Interviewer: This site on a bacterial acyl-CoA thioester hydrolase mixes greasy side chains with polar loops and backbone groups that water already satisfies. How does a minibinder cover the first without stranding the second?

The target is: MQTPKGELTIQTLAMPLNTNANGDIFGGWIVSQMDLAAGVLAKRISHGRVATVAINSMTFLKPVHVGDVVSCHVELVKVGNTSMTIRVEVWAYSSIKMEKYQVTEGIFVFVAIDENGKPRQVPKTQ

The starting binder is: MRRVYRHLARGRVIKVDILDEFSQRQAENIAKGLLRVFKRNGAEVLSVQVVNMDTGEVTDIPLTAS

Structure prediction before any mutation:
């Protein structure tokens, strides 16, 4: 049995307003949730403003349906001078099927930025 | 499987694998979500395409789509 990797950051109920005409949750909404979740970790690491500068890879495995509970799990992969590479897994829990399954994964790159939007150094961590 | 390709200002290409459980319309919606994320963060996006890997058909996603 597969279990999520990384720290749970966002957990959200998939709603009708996030669906297409067939009742499927938009993949674009999923990407937005992943960006928000990874951004939370990036902001914590950098102690300030961050910007998403790249999505290096992404795999969409299965769609999400209305009523599923969507969970974003994030894991720090590496920290560069100004950048943070974060892996995101998205899982859905279907109350109808009583099962949890992975729907998406991706690799996001954030840059720490100053008040002018310029890259700044990520604080050294211990 | 479908892929979204785009060229970032730094010459980076994003490869997005979209498995056969997704329709063409769902793949296009995923591409729009990627575009929205980069636009929100001020990144320059040069092009967004969805490629049907079975037929080779390429669909360009308007950069103003969001």
């Amino acid at each position: 049995m597969q279990t999520p990797k990384g720290e749970l950051t966002i957990q959200t109920l998939a709603m009708p307003l996030n669906t297409n005409a067939n009742g499927d949750i938009f993949g674009g909404w999923i990407v937005s949730q992943m960006d928000l979740a990874a951004g939370v970790l990036a902001k914590r690491i950098s102690h300030g403003r961050v910007a998403t500068v790249a999505i290096n890879s992404m795999t969409f495995l299965k769609p999400v349906h209305v009523g599923d509970v969507v969970s974003c799990h994030v894991e720090l992969v590496k920290v560069g001078n100004t950048s943070m590479t974060i892996r995101v897994e998205v899982w859905a829990y279907s109350s109808i099927k009583m099962e949890k399954y992975q729907v998406t994964e991706g690799i996001f790159v954030f840059v720490a930025i100053d008040e002018n939007g310029k890259p700044r150094q990520v604080p050294k961590t211990q | 499987m479908r892929r979204v390709y785009r060229h970032l200002a730094r010459g980076r290409v994003i490869k997005v694998d979209i498995l056969d459980e997704f329709s063409q319309r769902q793949a296009e919606n995923i591409a729009k979500g990627l575009l929205r994320v980069f636009k929100r963060n001020g990144a320059e996006v040069l092009s967004v395409q969805v490629v049907n890997m079975d037929t080779g058909e390429v669909t360009d996603i308007p950069l103003t789509a969001s």

Designer: It has to replace the water it displaces with well-placed partners. Every structure and binding effect here is computed, and none is measured. The starting binder has no reliable predicted position on the target.

Interviewer: What does R12Y+F22W+N29P do to the binder's second strand, a loop and its helix?

Designer: The old residues have no contacts to go by. Predicted binding is weaker, and still no pose emerges. Proline may disrupt the helix, but the swaps can't be separated. The start remains the current lead.

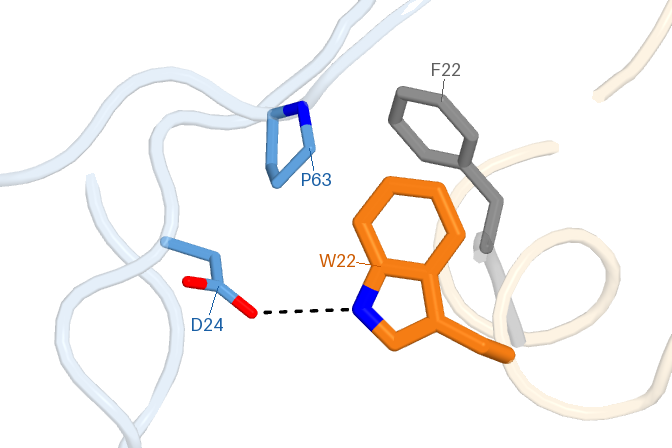
F22W near target Asp24 and Pro63, with the old binder overlaid on the new pose; old side chains are gray, new ones orange and target residues blue. These views use one predicted model apiece and draw its polar contacts as dashes; the description keeps to bonds found in a majority of the models.

Interviewer: And I18A+L34R, in the second strand and the helix?

Designer: Neither old residue has a dependable placement. The variant is predicted to bind more weakly and also fails to settle. Losing two hydrophobic side chains could cost a small fold some stability.

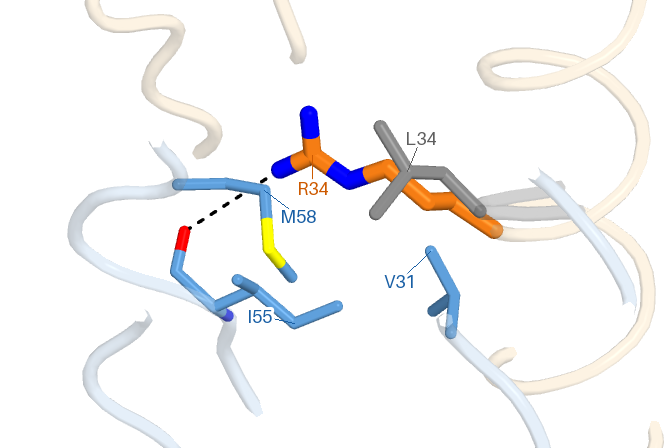
L34R with target Val31, Ile55 and Met58.

Interviewer: How about R12K+N29D, where Arg12 and Asn29 likewise have no known partners?

Designer: Predicted binding is stronger, making this the current lead. A pose appears, with binder Lys12 grazing target Ala54 and Asn56. Binder Asp29 hydrogen-bonds to target Asn20 and rests against Phe26. A short polar side chain plausibly suits that loop, though either swap could be responsible.

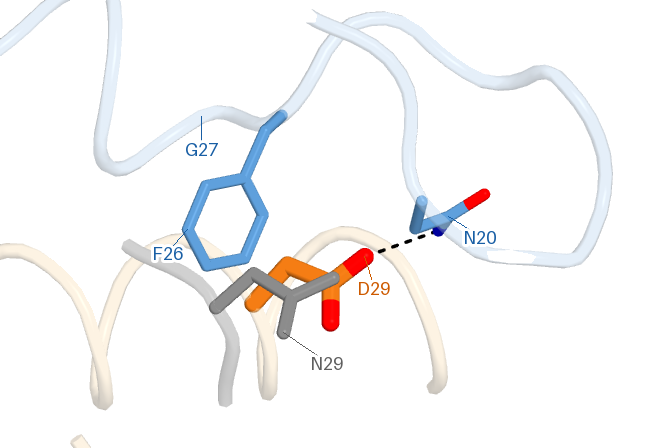
N29D with target Asn20, Phe26 and Gly27.

Interviewer: What does L19K+R25E change?

Designer: Binder Leu19, in a loop, pairs its backbone with target Phe60 and touches Leu61, while helical Arg25 lies against target Asn22. The pair gives stronger predicted binding and is kept. Lys19 retains the leucine's contacts, Glu25 hydrogen-bonds to target Asn22, and the binder's first strand gains contact with target Ala51 and Val53. The new hydrogen bond may contribute.

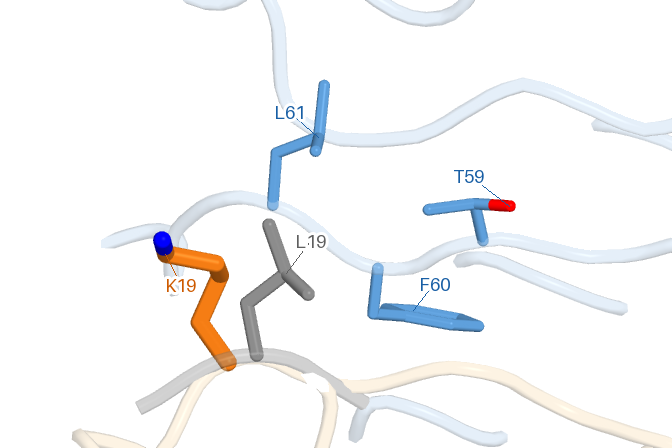
L19K with target Thr59, Phe60 and Leu61.

Interviewer: Take Y5F+D29E+I30V. What do those residues touch?

Designer: Tyr5, on the binder's first strand, covers target Ala51 and Val53. Binder Asp29 now meets target Phe26 and the Gly27 backbone, and Ile30 sits against target Gly27 and Phe60. Predicted binding weakens, and the pose becomes unreliable. Each swap is conservative, so side-chain length may matter closely here.

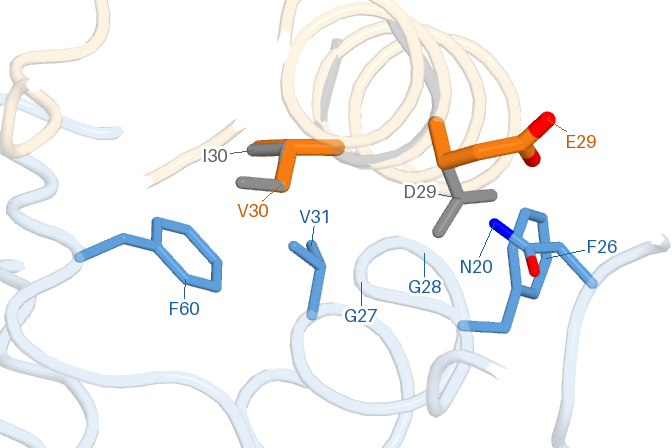
D29E and I30V with target Asn20, Phe26, Gly27 and Phe60.

Interviewer: And K15L+Q26Y+I30F?

Designer: Lys15, on the binder's second strand, skims target Met58. In the helix, Gln26 touches target Asp24, and Ile30 meets target Gly27 and Phe60. Predicted binding is far weaker, with no trustworthy pose. Two new rings may crowd the place where the helix approaches the target's backbone.

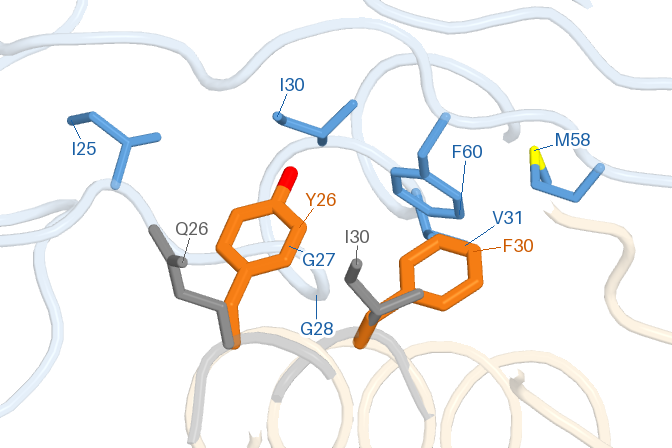
I30F and Q26Y with target Gly27, Val31, Met58 and Phe60.

Interviewer: What happens with M1D+F22D?

Designer: The binder's terminal Met1 only brushes target Lys118, whereas Phe22 lies across target Phe60, Leu61, Lys62 and Pro63. The prediction is for weaker binding. The pose shifts, Asp1 grazes target Lys62, and Asp22 finds no steady partner. A small carboxylate probably can't replace a ring on that largely nonpolar patch.

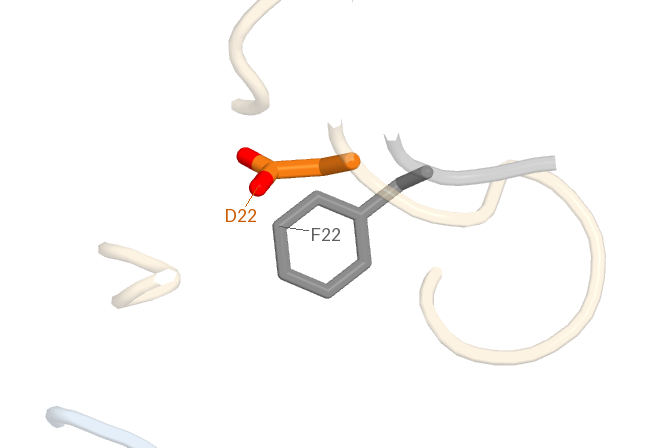
F22D with the old binder overlaid on the new pose and no target residue close enough to draw.

Interviewer: Suppose three side chains each grow by a carbon, in V4I+V37L+N41Q?

Designer: Val4, on the binder's first strand, touches target Pro119. In the helix, Val37 meets target Asp35 and Thr52, and Asn41 hydrogen-bonds to that threonine's backbone. Predicted binding is essentially unchanged, so the current lead stays. Ile4 and Leu37 still reach target Pro119 and Asp35, respectively, but Gln41 loses the hydrogen bond, and binder Arg40 loses its salt bridge to target Asp35. Gains and losses may cancel.

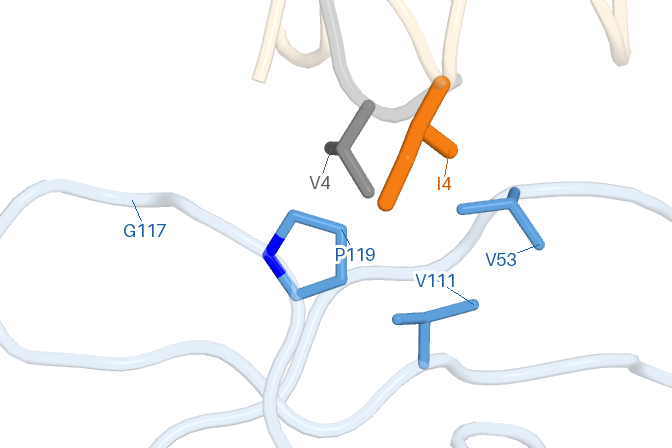
V4I with target Val53, Val111, Gly117 and Pro119.

Interviewer: And V37L in different company, D17K+V37L+A43L?

Designer: Binder Asp17 pairs its strand backbone with target Met58 and Phe60 and touches Thr59. Val37 is as before, and Ala43, in a loop, has no steady contact. Predicted binding is stronger, and all three carry forward. Lys17 preserves the pairing, Leu37 touches target Asp35, and Leu43 reaches target Val53. That hydrophobic contact is a plausible gain, although binder Phe38 leaves the same valine and the Arg40 salt bridge goes.

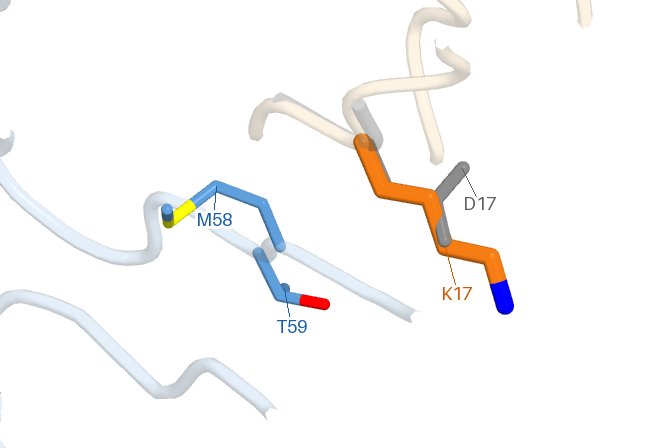
D17K with target Met58 and Thr59.

Interviewer: What about restoring two original residues with K19L+E25R?

Designer: Binder Lys19 contacts target Phe60 and Leu61, while Glu25 hydrogen-bonds to target Asn22, close to the like-charged Asp24. Predicted binding becomes far weaker. Leu19 keeps its contacts, but Arg25 only skims target Asn20 and Asn22. The lost hydrogen bond is a likely cost, and a positive charge near the target's aspartate doesn't appear to make up for it.

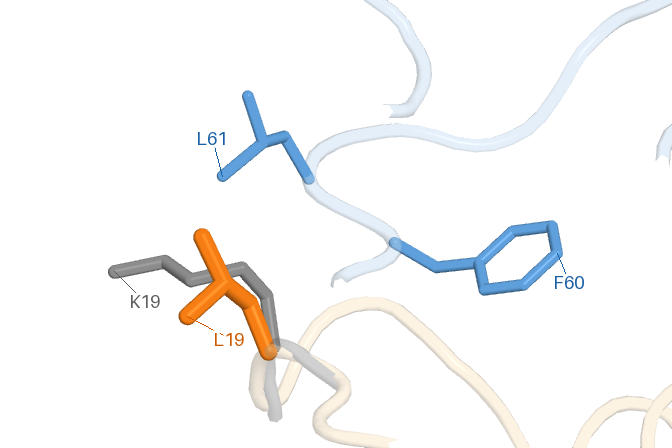
K19L with target Phe60 and Leu61.

Interviewer: How does D29T+L43A fare?

Designer: In the current lead, Asp29 hydrogen-bonds to target Asn20 and leans on Phe26, and Leu43 covers target Val53. This variant has much weaker predicted binding. Thr29 bonds to the target's backbone at Gly27 and Gly28 instead, and Ala43 loses touch. The uncovered valine may matter, as may threonine's branched shape in a helix.

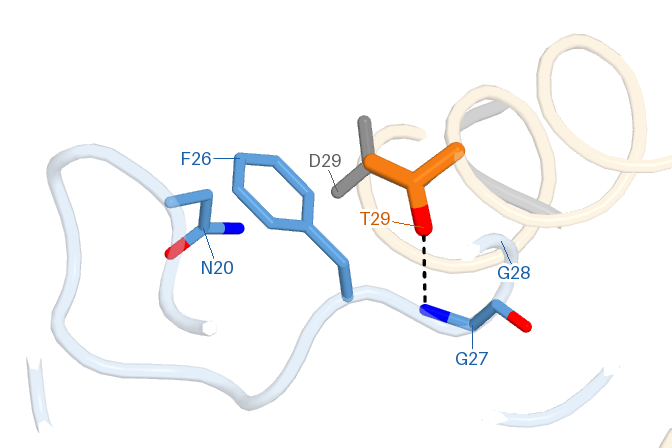
D29T with target Asn20, Phe26, Gly27 and Gly28.

Interviewer: What if F22Y+L37N adds polar groups?

Designer: Binder Phe22 spans target Phe60 through Pro63, and Leu37 lies against target Asp35. Predicted binding is far weaker. Tyr22 hydrogen-bonds to the backbone of target Lys62 but leaves Leu61, and Asn37 bonds to target Asp35 and touches Val31. Perhaps the new bonds don't repay the cost of stripping water from these groups.

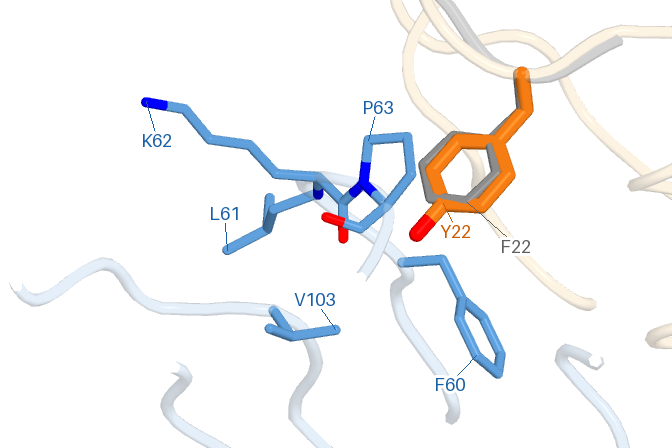
F22Y with target Phe60, Leu61, Lys62 and Pro63.

Interviewer: And K19L+F38L?

Designer: Binder Lys19 contacts target Phe60 and Leu61, and helical Phe38 rests on target Ala54 and Ile55. The result is much weaker predicted binding. Leu19 again keeps its contacts, but Leu38 makes no steady one, and binder Leu34 moves from target Val31 to Ile55. The ring probably supplies reach that leucine lacks.

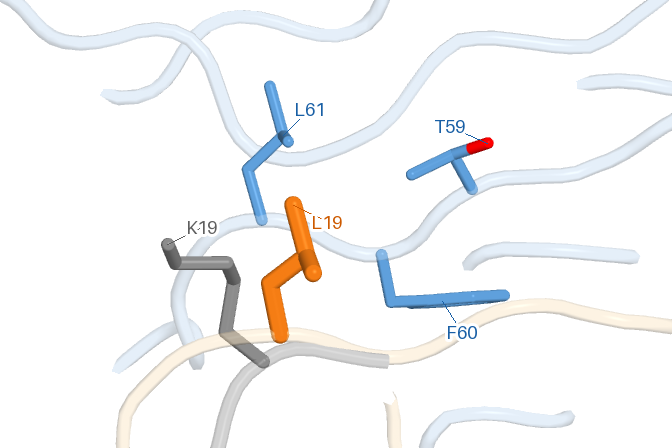
K19L with target Thr59, Phe60 and Leu61.

Interviewer: What does R6L do by itself?

Designer: Arg6, on the binder's first strand, has no steady contact with the target. Predicted binding is far stronger, and this becomes the current lead. Leu6 has no steady contact either, so the effect seems indirect. Binder Ile18 gains target Phe60, Lys19 gains target Thr59, and Asn41 bonds to the backbone of target Thr52. Leucine might steady the fold, but the contacts don't establish why.

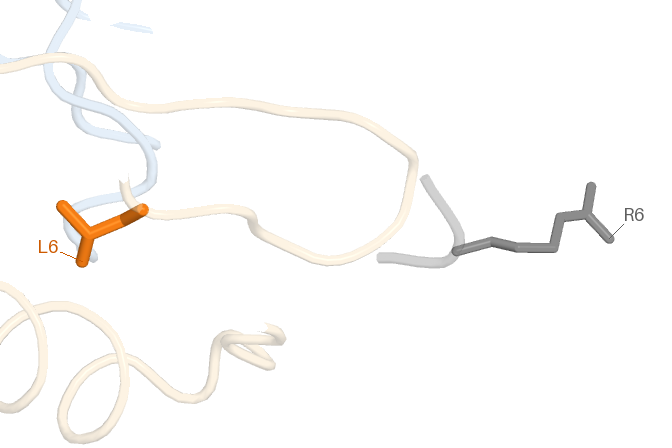
R6L with the old binder overlaid on the new pose and no target residue near enough to draw.

Interviewer: And L37F alone?

Designer: Binder Leu37 touches target Asp35. With the ring, predicted binding is weaker. Phe37 reaches target Val31 and Ile55 as well, yet binder Ile30 loses target Gly27 and Phe38 loses target Ala54. The extra bulk may nudge the helix out of place, costing its neighbours their fit.

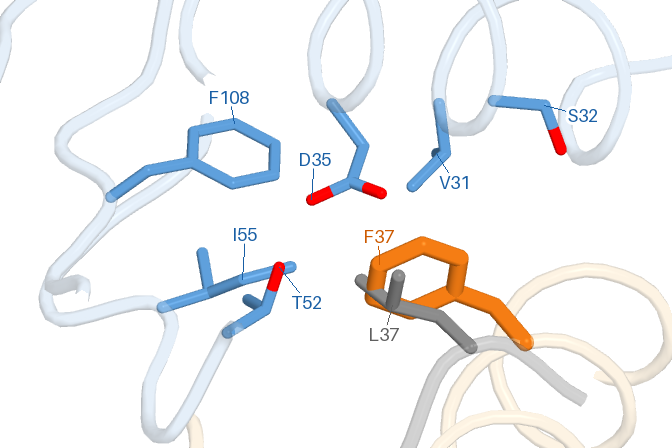
L37F with target Val31, Asp35, Thr52 and Ile55.

Interviewer: What comes of K19L+D29N+S66R?

Designer: Binder Lys19 contacts target Thr59, Phe60 and Leu61, Asp29 engages target Asn20 and Phe26, and terminal Ser66 has no steady partner. Predicted binding stays about level, and the current lead holds. Leu19 keeps those contacts, Arg66 finds none, and Asn29 trades target Asn20 for backbone bonds to Gly27 and Gly28. Binder Glu25 loses its bond to target Asn22, so neither asparagine bond looks indispensable. Leu19 seems tolerable too, which points to its partner swaps in the earlier losses.

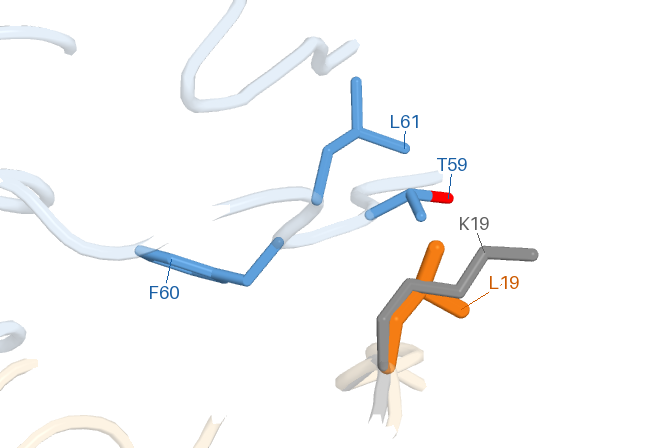
K19L beside target Thr59, Phe60 and Leu61.

Interviewer: And F22R+Q26Y?

Designer: Binder Phe22 covers target Phe60 through Pro63, and Gln26 touches target Asp24. Predicted binding comes out weaker. Arg22 retains only target Pro63, while Tyr26 meets target Gly27 and Phe60. Binder Lys19 also loses target Leu61. The tyrosine apparently can't offset the lost coverage of that loop.

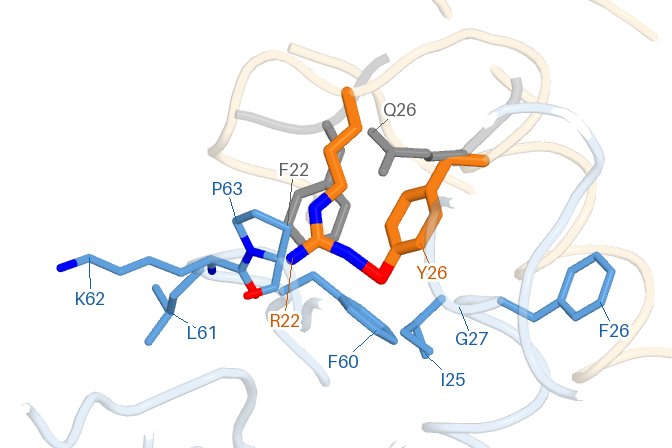
F22R and Q26Y with target Gly27, Phe60, Leu61 and Pro63.

Interviewer: Which design is best overall?

Designer: The variant that added R6L, carrying R6L+R12K+D17K+L19K+R25E+N29D+V37L+A43L. Its predicted binding is far stronger than the start's, and its modelled interface is confident.

Its sequence is: MRRVYLHLARGKVIKVKIKDEFSQEQAEDIAKGLLRLFKRNGLEVLSVQVVNMDTGEVTDIPLTAS

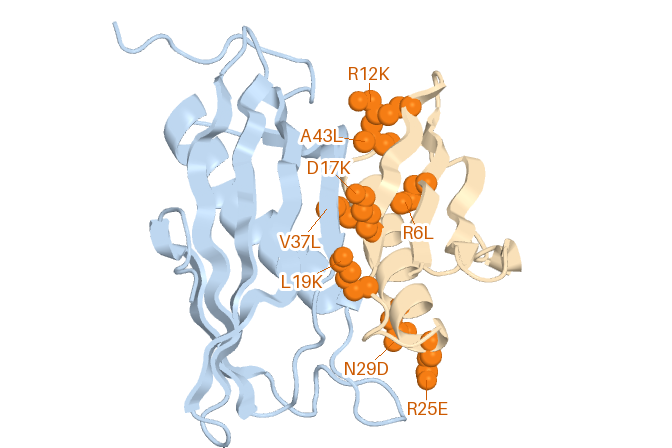
The final complex, with the target pale blue, the binder pale orange and side chains that differ from the start as orange spheres.

Interviewer: So what does this target want from a binder?

Designer: The predictions favor backbone pairing from binder positions 17 and 19 to target Met58 and Phe60, which persists through side-chain changes. Around it they favor hydrophobic cover: binder Val16, Ile18 and Ile30 at target Phe60, Phe22 across the loop that follows, Phe38 on target Ala54 and Ile55, and Leu43 on target Val53.

Toward the target's polar loop, they favor binder Glu25 and a short Asp or Asn at 29. Position 37 suits a medium aliphatic side chain, and leucine beats arginine at 6 despite making no steady contact. They argue against a ring at 37 and, less certainly because those swaps came in groups, against polar replacements at 22, arginine at 25, resizing Ile30, or shrinking Phe38 and Leu43.